# Designing a nanobody against a plant Kin17 protein

The target is a DNA/RNA-binding protein Kin17 WH-like domain-containing protein from rosids, possibly a single domain of it: MGKNDFLTPKEIANRIKAKGLQKLRSYCQICQKQCRDLNEFKCHCMSESHQRQMQIFGGNPIHRIVVGYSEKFEQNFVDLMKRSHRFSRVAATVVYNEFINDRHHVHMNSTQWATLTEFVEHLGRTGKCEVDQTENGCFITYIDRDSEGYIPQNA

The starting binder is a 126-residue nanobody: QVQLVESGGGLVQAGGSLRLSCAASGRTTRIYRIGWFRQAQGKEREFVATISLRRGHTYYTNSVKGRFTISRDDATNTVYLQMNSLKPEDTAIYYCAAKRLGRSTKIYKPESYDYWGQGTQVTVSS

In silico complex, binder last:
């Protein structure tokens, strides 16, 4: 009955959003297991089944596993931009919400990036997107290197 | 390696208009954005407007929305700031700045811009 019964519709929506965000962070990418919350995720990471899955990756340092998922995350995100937002400027959060709607998406908590903003800054630095961080939000535009002839300069 | 030259400043009555120009030369192939900043006497340099040279997307500070328009001419590597309905509060030195790809993503911060012009004075009398 959720009997803090005096929650406003907005407060109810905020609780639903927060639970959804916790679920995104409570996913074990290696085991492909959705945990209900962070406590269950922590318990899962100590479990024997998780340790067996880590042994399958046991020839690879943990940083290589993270690099691999980071590359997949970036490739799949950029592919979504190319397919669905190729010629438009779009809020980064809108694209991310589309990205996570695919039940097979690579979860950000398996990657080197802690936040969407950190990832989007990476896209800007590497020339994958034009990134406009404004006071009113973060907007991204896909860069098609082959058709636009851009050659990013690295330090 | 990039030179920016502003022009079009001057004295104008309140309610009047001016068009500023920013001509870019040199190694411009890596410049993806040009912005305008202004600095009033005794104040910090503040953001006015910016435009992407790739897609033409614009962004304005709130106090100039609806009055100022930033635009570009790709053939001449020139960016314009059309300033209408000018107010005495718009009096400042106006600077053109250019931003390279792969730098800071905050497009309203002076620190994000790599090259700067010398500035042009705009004075709006009441």
């Amino acid at each position: 009955m959720g009997k803090n019964d005096f929650l406003t519709p907005k407060e109810i929506a905020n609780r639903i959003k927060a639970k959804g965000l916790q679920k995104l962070r409570s996913y074990c990418q290696i085991c492909q297991k959705q945990c209900r919350d962070l406590n269950e995720f922590k318990c899962h990471c100590m479990s024997e089944s998780h340790q067996r899955q880590m042994q399958i990756f046991g020839g690879n340092p943990i940083h290589r596993i993270v690099v691999g998922y980071s590359e997949k995350f970036e490739q799949n995100f950029v592919d979504l931009m190319k397919r669905s937002h190729r010629f438009s400027r779009v809020a980064a959060t809108v694209v991310y919400n589309e990205f996570i709607n695919d039940r097979h998406h690579v979860h950000m908590n398996s990657t080197q990036w802690a936040t969407l903003t950190e990832f989007v800054e990476h896209l800007g630095r590497t020339g994958k997107c034009e990134v406009d961080q404004t006071e009113n939000g973060c907007f991204i535009t896909y860069i098609d290197r082959d058709s636009e002839g851009y050659i990013p300069q690295n330090a | 390696q990039v030179q920016l030259v502003e022009s079009g400043g001057g004295l104008v009555q309140a309610g009047g208009s001016l068009r500023l120009s920013c001509a870019a030369s040199g190694r411009t192939t890596r410049i993806y954005r040009i912005g305008w900043f202004r600095q009033a006497q005794g104040k910090e340099r503040e953001f006015v407007a910016t435009i992407s040279l790739r897609r033409g997307h614009t962004y304005y500070t709130n106090s100039v929305k609806g009055r100022f328009t930033i635009s570009r001419d790709d053939a001449t590597n020139t960016v314009y700031l059309q300033m209408n309905s000018l107010k005495p509060e718009d009096t400042a030195i106006y600077y053109c700045a250019a931003k390279r790809l792969g730098r800071s993503t905050k497009i309203y911060k002076p620190e994000s811009y790599d090259y700067w012009g010398q500035g042009t004075q705009v004075t709006v009398s009441s």

The site centres on the target's strand residues Glu130 to Thr134, Thr141 and Tyr142. Around them lie helical Glu121, Gly124 and Arg125, and loop residues including Arg89, Glu135 and Ile143. The nanobody meets this partly acidic surface with all three binding loops, CDR1, CDR2 and CDR3.

Every structure and outcome here is a computational prediction, not a measurement. Each step mutates the incumbent, the best design so far, and is judged against it. Mutated residues always belong to the nanobody and their contact partners to the target. Numbering is sequential along each chain, not by an antibody scheme.

## Step 1: Positions 30, 55 and 59

The mutations are arginine 30 to serine, arginine 55 to glutamine and tyrosine 59 to phenylalanine. Arg30 in CDR1 grazes Ile151. In CDR2, Arg55 rests on Thr141 and forms a salt bridge with Glu148, while Tyr59 lies against Thr134 and hydrogen-bonds to the Glu135 backbone.

The predicted effect is negative, and no reliable pose emerges. Losing two positive charges or the tyrosine hydroxyl could be responsible.

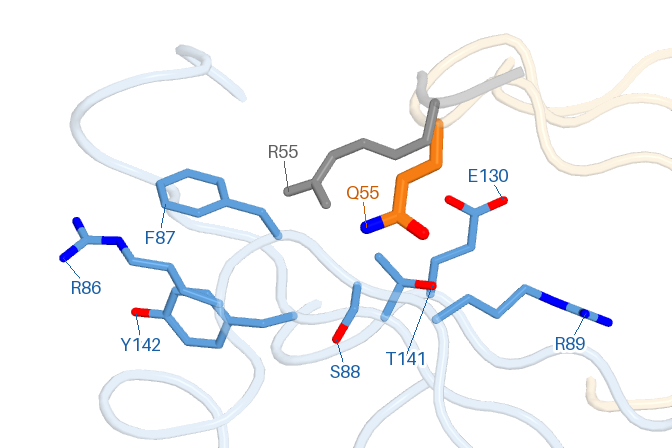
Arginine 55 to glutamine, laid onto the earlier pose near Arg89, Glu130 and Thr141, with the old side chain gray, the new one orange and target residues blue. Here and below, any dashes link polar atoms that lie close in one sampled model; only those that persist from model to model count as bonds in the text.

## Step 2: Positions 59 and 105

Tyrosine 59 to arginine, beside Thr134, accompanies threonine 105 to isoleucine. Thr105 in CDR3 touches Glu121, Val131 and Gln133, making both a backbone-to-backbone hydrogen bond and another hydrogen bond with Gln133.

The variant scores below the incumbent and has no dependable placement. Isoleucine lacks threonine's hydroxyl and arginine lacks tyrosine's ring; either could matter.

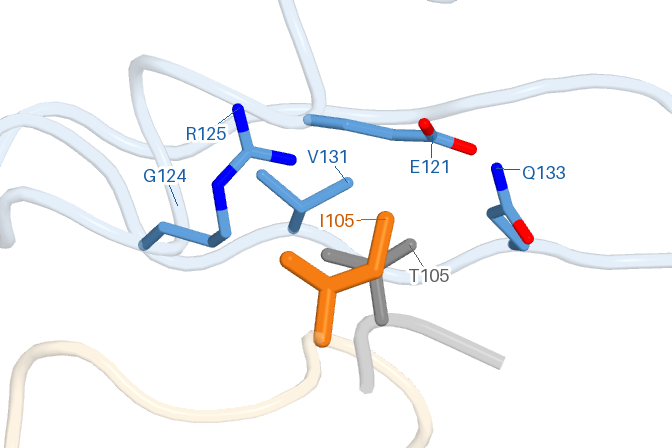
Threonine 105 to isoleucine near the target's Glu121, Val131 and Gln133.

## Step 3: Positions 52 and 54

CDR2 receives serine 52 to asparagine and arginine 54 to asparagine. Ser52 hydrogen-bonds to Glu130; Arg54 forms salt bridges with Glu130 and Glu148 and leans on Ile143.

The prediction is essentially unchanged, so the incumbent stays. Asn52 keeps the hydrogen bond, but Asn54 only brushes Glu130. The nanobody's Arg33 loses its salt bridge to Glu130 while its Arg55 gains one, which may compensate.

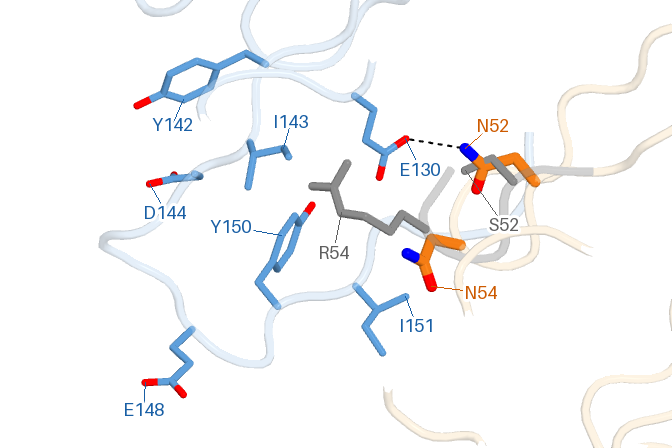
Arginine 54 to asparagine and serine 52 to asparagine near the target's Glu130, Ile143 and Glu148.

## Step 4: Positions 57, 102 and 107

Here the mutations are histidine 57 to arginine, glycine 102 to isoleucine and isoleucine 107 to valine. His57 in CDR2 contacts Arg89. In CDR3, Gly102 skims Gly124 and Arg125, while Ile107 covers Asp132 and Thr134 and pairs backbones with Gln133.

The result is a predicted loss, with the pose uncertain. Charge repulsion from Arg89 is one possibility, crowding at 102 another.

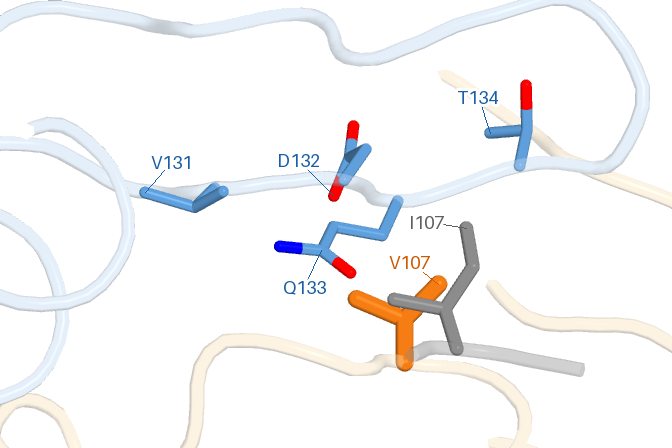
Isoleucine 107 to valine near the target's Asp132, Gln133 and Thr134.

## Step 5: Positions 57, 105 and 106

Histidine 57 to arginine, facing Arg89, joins threonine 105 to valine and lysine 106 to alanine. Both CDR3 residues lie against Gln133.

This set is predicted to destabilize the complex, leaving no trustworthy pose. Valine matches threonine's shape without its hydroxyl, but the other mutations could equally explain the result.

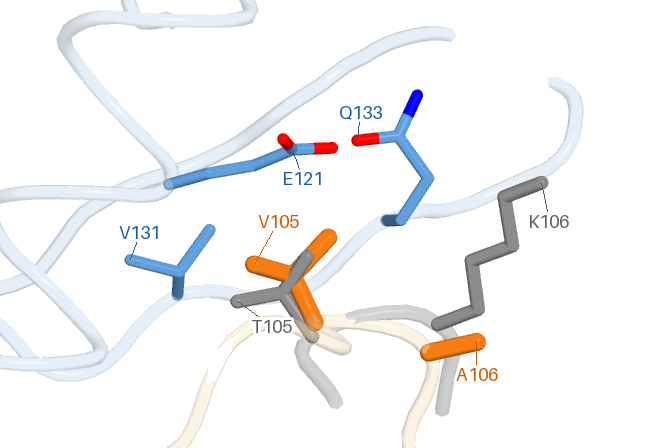
Threonine 105 to valine and lysine 106 to alanine near the target's Val131 and Gln133.

## Step 6: Positions 30 and 107

Arginine 30 to asparagine changes a marginal contact with Ile151, and isoleucine 107 to lysine changes the residue covering Asp132 and Thr134.

The pair scores below the incumbent, without a clear docking position. Flexible, charged lysine may fit that surface less well than isoleucine, though it is not tested alone.

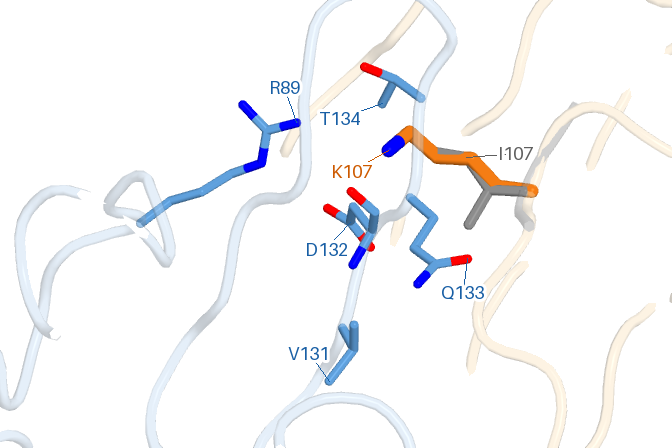
Isoleucine 107 to lysine, laid onto the earlier pose near the target's Asp132 and Thr134.

## Step 7: Positions 57, 106 and 107

This step combines histidine 57 to tyrosine, lysine 106 to arginine and isoleucine 107 to proline. The original residues touch Arg89, Gln133 and the Asp132 to Thr134 stretch, respectively.

The predicted effect is negative, and the placement is unreliable. Proline has no backbone NH, so it may disrupt pairing with Gln133.

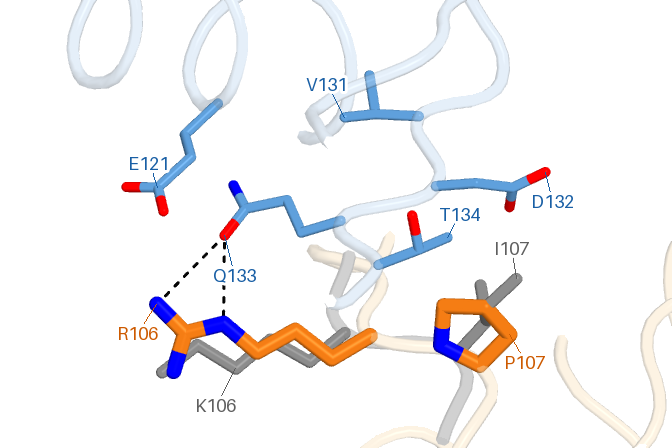
Isoleucine 107 to proline and lysine 106 to arginine along the target's Asp132 to Thr134.

## Step 8: Position 32

Tyrosine 32 to phenylalanine removes a hydroxyl from a CDR1 residue that rests on Glu130.

The variant scores level with the incumbent and is not kept. The ring now meets Ile151 instead, suggesting that the hydroxyl contributes little.

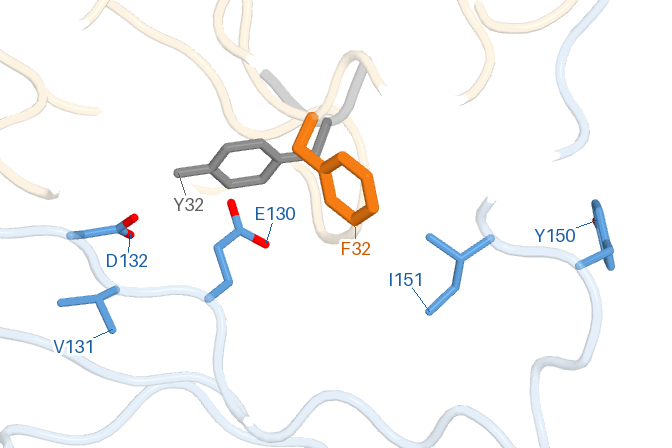
Tyrosine 32 to phenylalanine near the target's Glu130 and Ile151.

## Step 9: Positions 59 and 105

Tyrosine 59 to phenylalanine is paired with threonine 105 to isoleucine. The original residues hydrogen-bond to the Glu135 backbone and Gln133, respectively.

A predicted loss follows, with no convincing pose. Both mutations remove a hydroxyl, hinting that at least one of these polar groups matters.

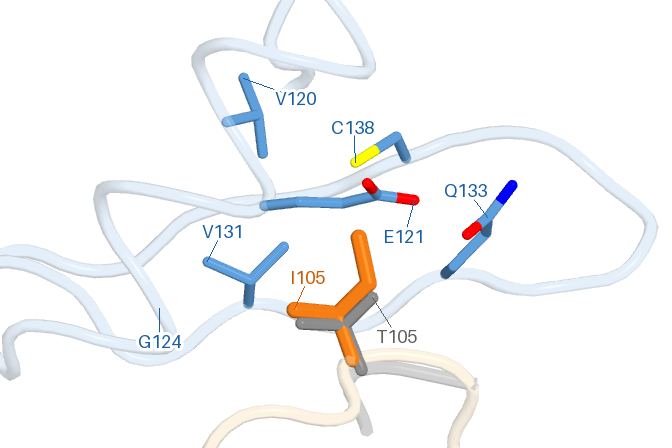
Threonine 105 to isoleucine near the target's Val120, Val131 and Gln133.

## Step 10: Position 52

Serine 52 to aspartate alters a hydrogen-bond partner of Glu130.

This mutation alone is predicted to destabilize the complex, and the pose becomes doubtful. Similarly sized asparagine was tolerated in step 3, so repulsion between two carboxylates is the likely cause.

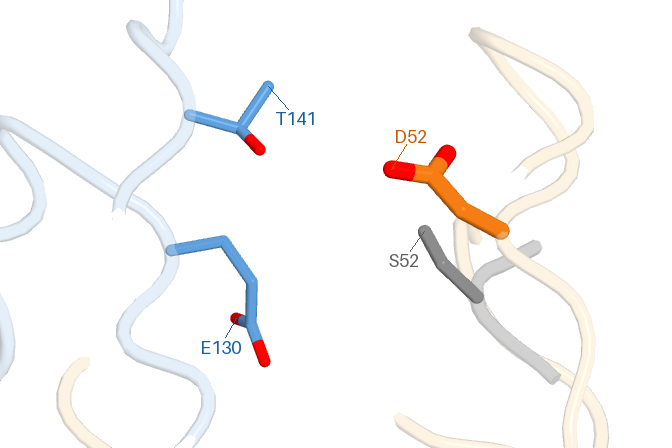
Serine 52 to aspartate near the target's Glu130 and Thr141.

## Step 11: Positions 32, 103 and 104

The mutations are tyrosine 32 to isoleucine, arginine 103 to tyrosine and serine 104 to glycine. Tyr32 touches Glu130; the two CDR3 residues have no lasting target contact.

The predicted effect is positive, and all three enter the new incumbent. Ile32 still touches Glu130, Tyr103 reaches Arg125, and Gly104 makes no stable contact. Removing a positive charge near Arg125 or easing the loop's turn with glycine might help, but the contributions cannot be separated.

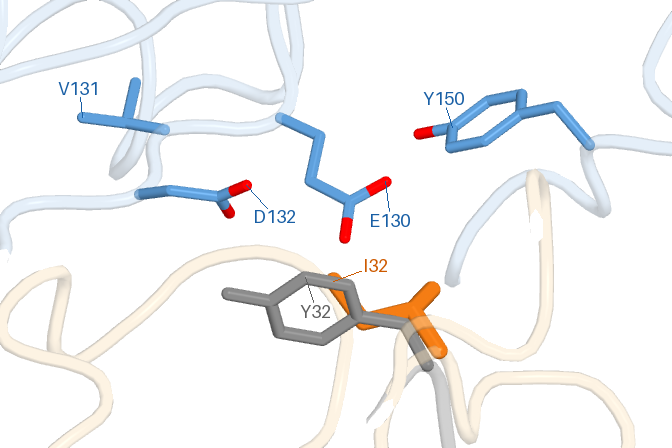
Tyrosine 32 to isoleucine near the target's Glu130 and Asp132.

## Step 12: Positions 52 and 54

Serine 52 to phenylalanine comes with arginine 54 to glutamine. Both original residues engage Glu130. Arg54 also contacts Glu148 and Ile143, and now hydrogen-bonds to the Tyr142 backbone.

The variant scores far below the incumbent and lacks a credible pose. Phenylalanine may crowd Glu130 while removing a hydrogen bond, and glutamine cannot form salt bridges.

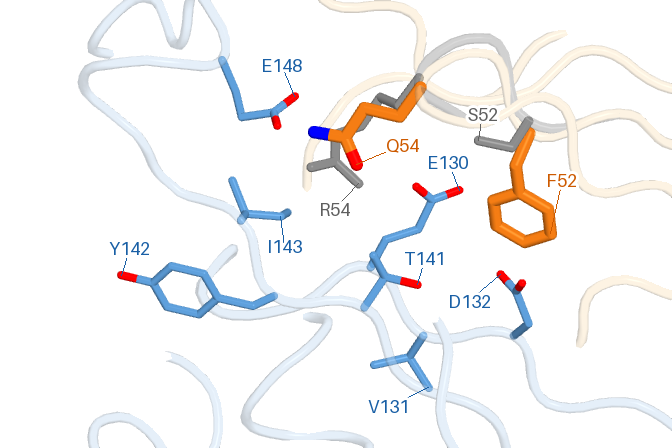
Arginine 54 to glutamine and serine 52 to phenylalanine, laid onto the earlier pose near the target's Glu130 and Tyr142.

## Step 13: Positions 57 and 105

Histidine 57 to glutamine and threonine 105 to glutamine change the residues against Arg89 and against Val131 and Gln133, respectively.

The predicted loss is large, with no settled pose. Polarity alone apparently does not suffice: histidine's ring or threonine's compactness may also matter.

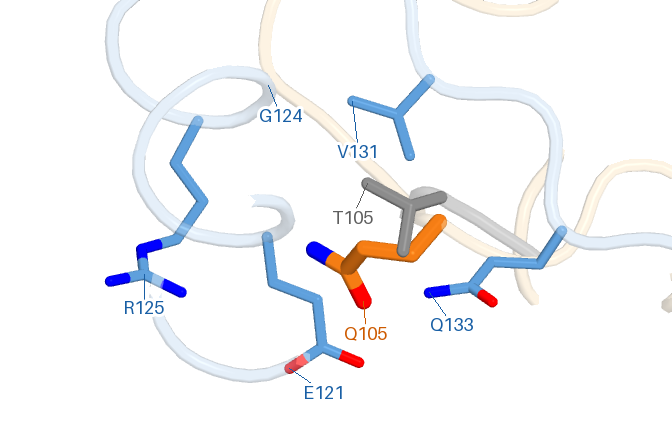
Threonine 105 to glutamine near the target's Val131 and Gln133.

## Step 14: Positions 28 and 55

Threonine 28 to isoleucine accompanies arginine 55 to threonine. Thr28 in CDR1 has no persistent contact. Arg55 now lies against Phe87 and Thr141 and hydrogen-bonds to the Phe87 backbone.

The pair is predicted to stabilize the complex and is carried forward. Ile28 makes no regular contact, and Thr55 retains only Thr141. The contacts do not explain this gain.

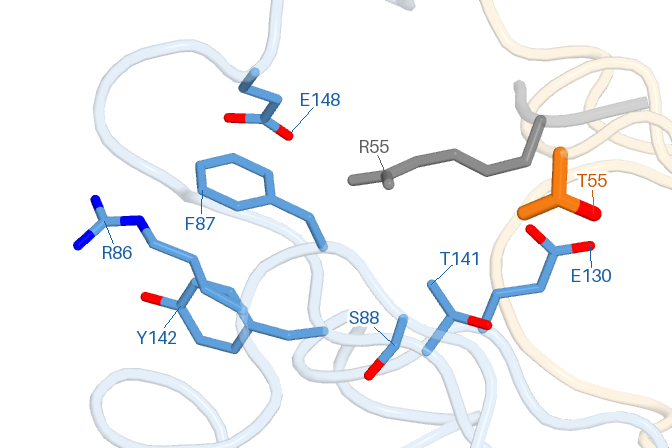
Arginine 55 to threonine near the target's Phe87 and Thr141.

## Step 15: Positions 53 and 59

CDR2 takes leucine 53 to tyrosine and tyrosine 59 to arginine. Leu53 just reaches Ile151, while Tyr59 engages Thr134 and Glu135.

The predicted effect is strongly negative, and the pose is unresolved. Every variant replacing Tyr59 has scored lower, which suggests it matters, although each carried other mutations.

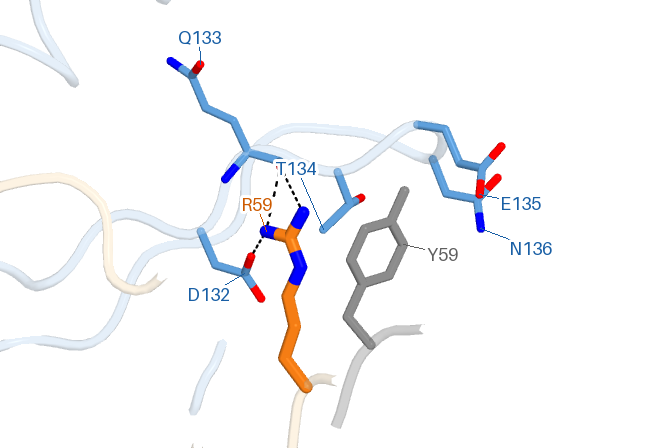
Tyrosine 59 to arginine near the target's Thr134 and Glu135.

## Step 16: Position 54

Arginine 54 to threonine shortens a residue that forms a salt bridge with Glu130, hydrogen-bonds to the Tyr142 backbone and touches Ile143.

The variant scores far below the incumbent. Thr54 offers only a hydrogen bond to Glu130, so arginine's charge and reach probably count. In step 3, the nanobody's Arg55 could take over the salt bridge, but that arginine is now gone.

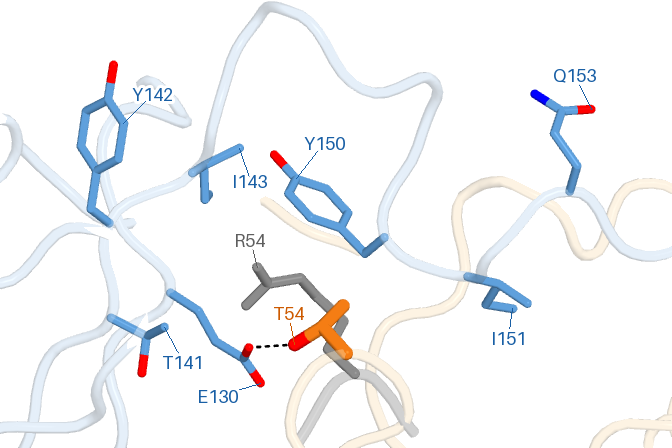
Arginine 54 to threonine near the target's Glu130, Tyr142 and Ile143.

## Step 17: Positions 106 to 108

CDR3 receives lysine 106 to phenylalanine, isoleucine 107 to proline and tyrosine 108 to arginine. The original residues line Asp132 to Glu135, with Tyr108 covering Gln133, Thr134 and Glu135.

The outcome is a large predicted loss, and the nanobody docks differently. Phe106 meets Gly124, Arg125 and Val131, while Pro107 touches Asp132. Arg108 forms a salt bridge with Asp132 but approaches the like-charged Arg89. These contacts apparently cannot replace the lost backbone pairing and packing along Gln133.

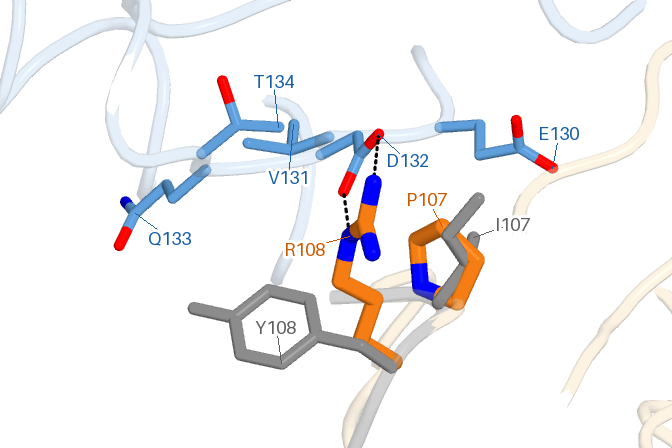
Isoleucine 107 to proline and tyrosine 108 to arginine near the target's Asp132 and Gln133, with the old binder laid onto the new pose.

## Step 18: Position 103

Tyrosine 103 to alanine removes the ring lying against Arg125.

This brings a predicted gain and is kept. Ala103 has no sustained target contact, so the ring's packing appears dispensable. A small side chain may suit the loop better, though the contacts do not show why.

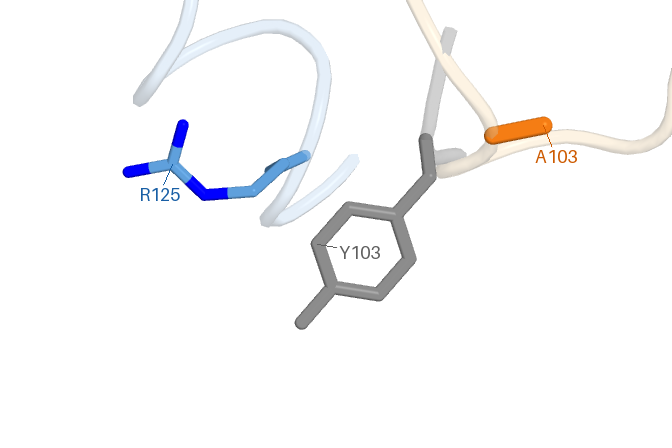
Tyrosine 103 to alanine near the target's Arg125.

## The resulting design

The best design comes from step 18: QVQLVESGGGLVQAGGSLRLSCAASGRITRIIRIGWFRQAQGKEREFVATISLRTGHTYYTNSVKGRFTISRDDATNTVYLQMNSLKPEDTAIYYCAAKRLGAGTKIYKPESYDYWGQGTQVTVSS

It carries Ile28, Ile32, Thr55, Ala103 and Gly104. It scores far above the start, and its interface is predicted with confidence.

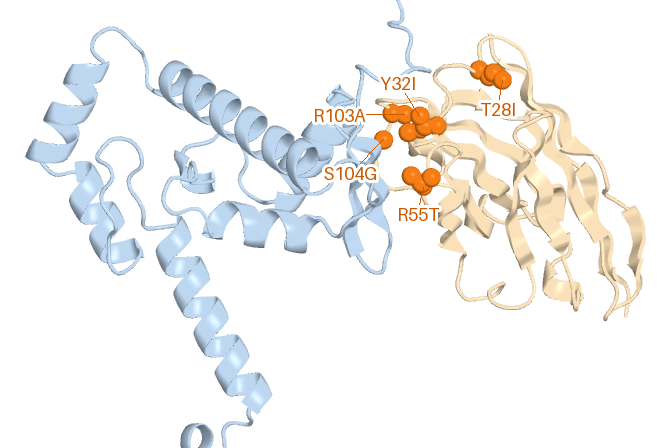
The final complex, with the target pale blue, the nanobody pale orange and side chains that differ from the start as orange spheres.

## What this target wants

The predictions favor positive and neutral polar partners for the target's Glu130. The nanobody's Arg33 pairs with it and Asp132, Ser52 supplies a hydrogen bond, and Arg54 adds a salt bridge while reaching the Tyr142 backbone. Single mutations argue against an acid at 52 and against threonine at 54, at least without a neighbouring arginine.

They also favor preserving the nanobody's Thr105, Lys106, Ile107 and Tyr108 along the target's Gln133 strand, with backbone hydrogen bonds from 105 and 107. Aromatic Tyr59 covers the target's Thr134, His57 meets its Arg89, and Leu101 lies against its Gly127 and Ile143. Proline at 107, arginine at 57 and hydroxyl loss at 59 or 105 look best avoided, though that evidence comes from combined mutations.

Around this core, the predictions favor modest, uncharged side chains: alanine at 103 and, less separably, isoleucine at 32, threonine at 55 and glycine at 104.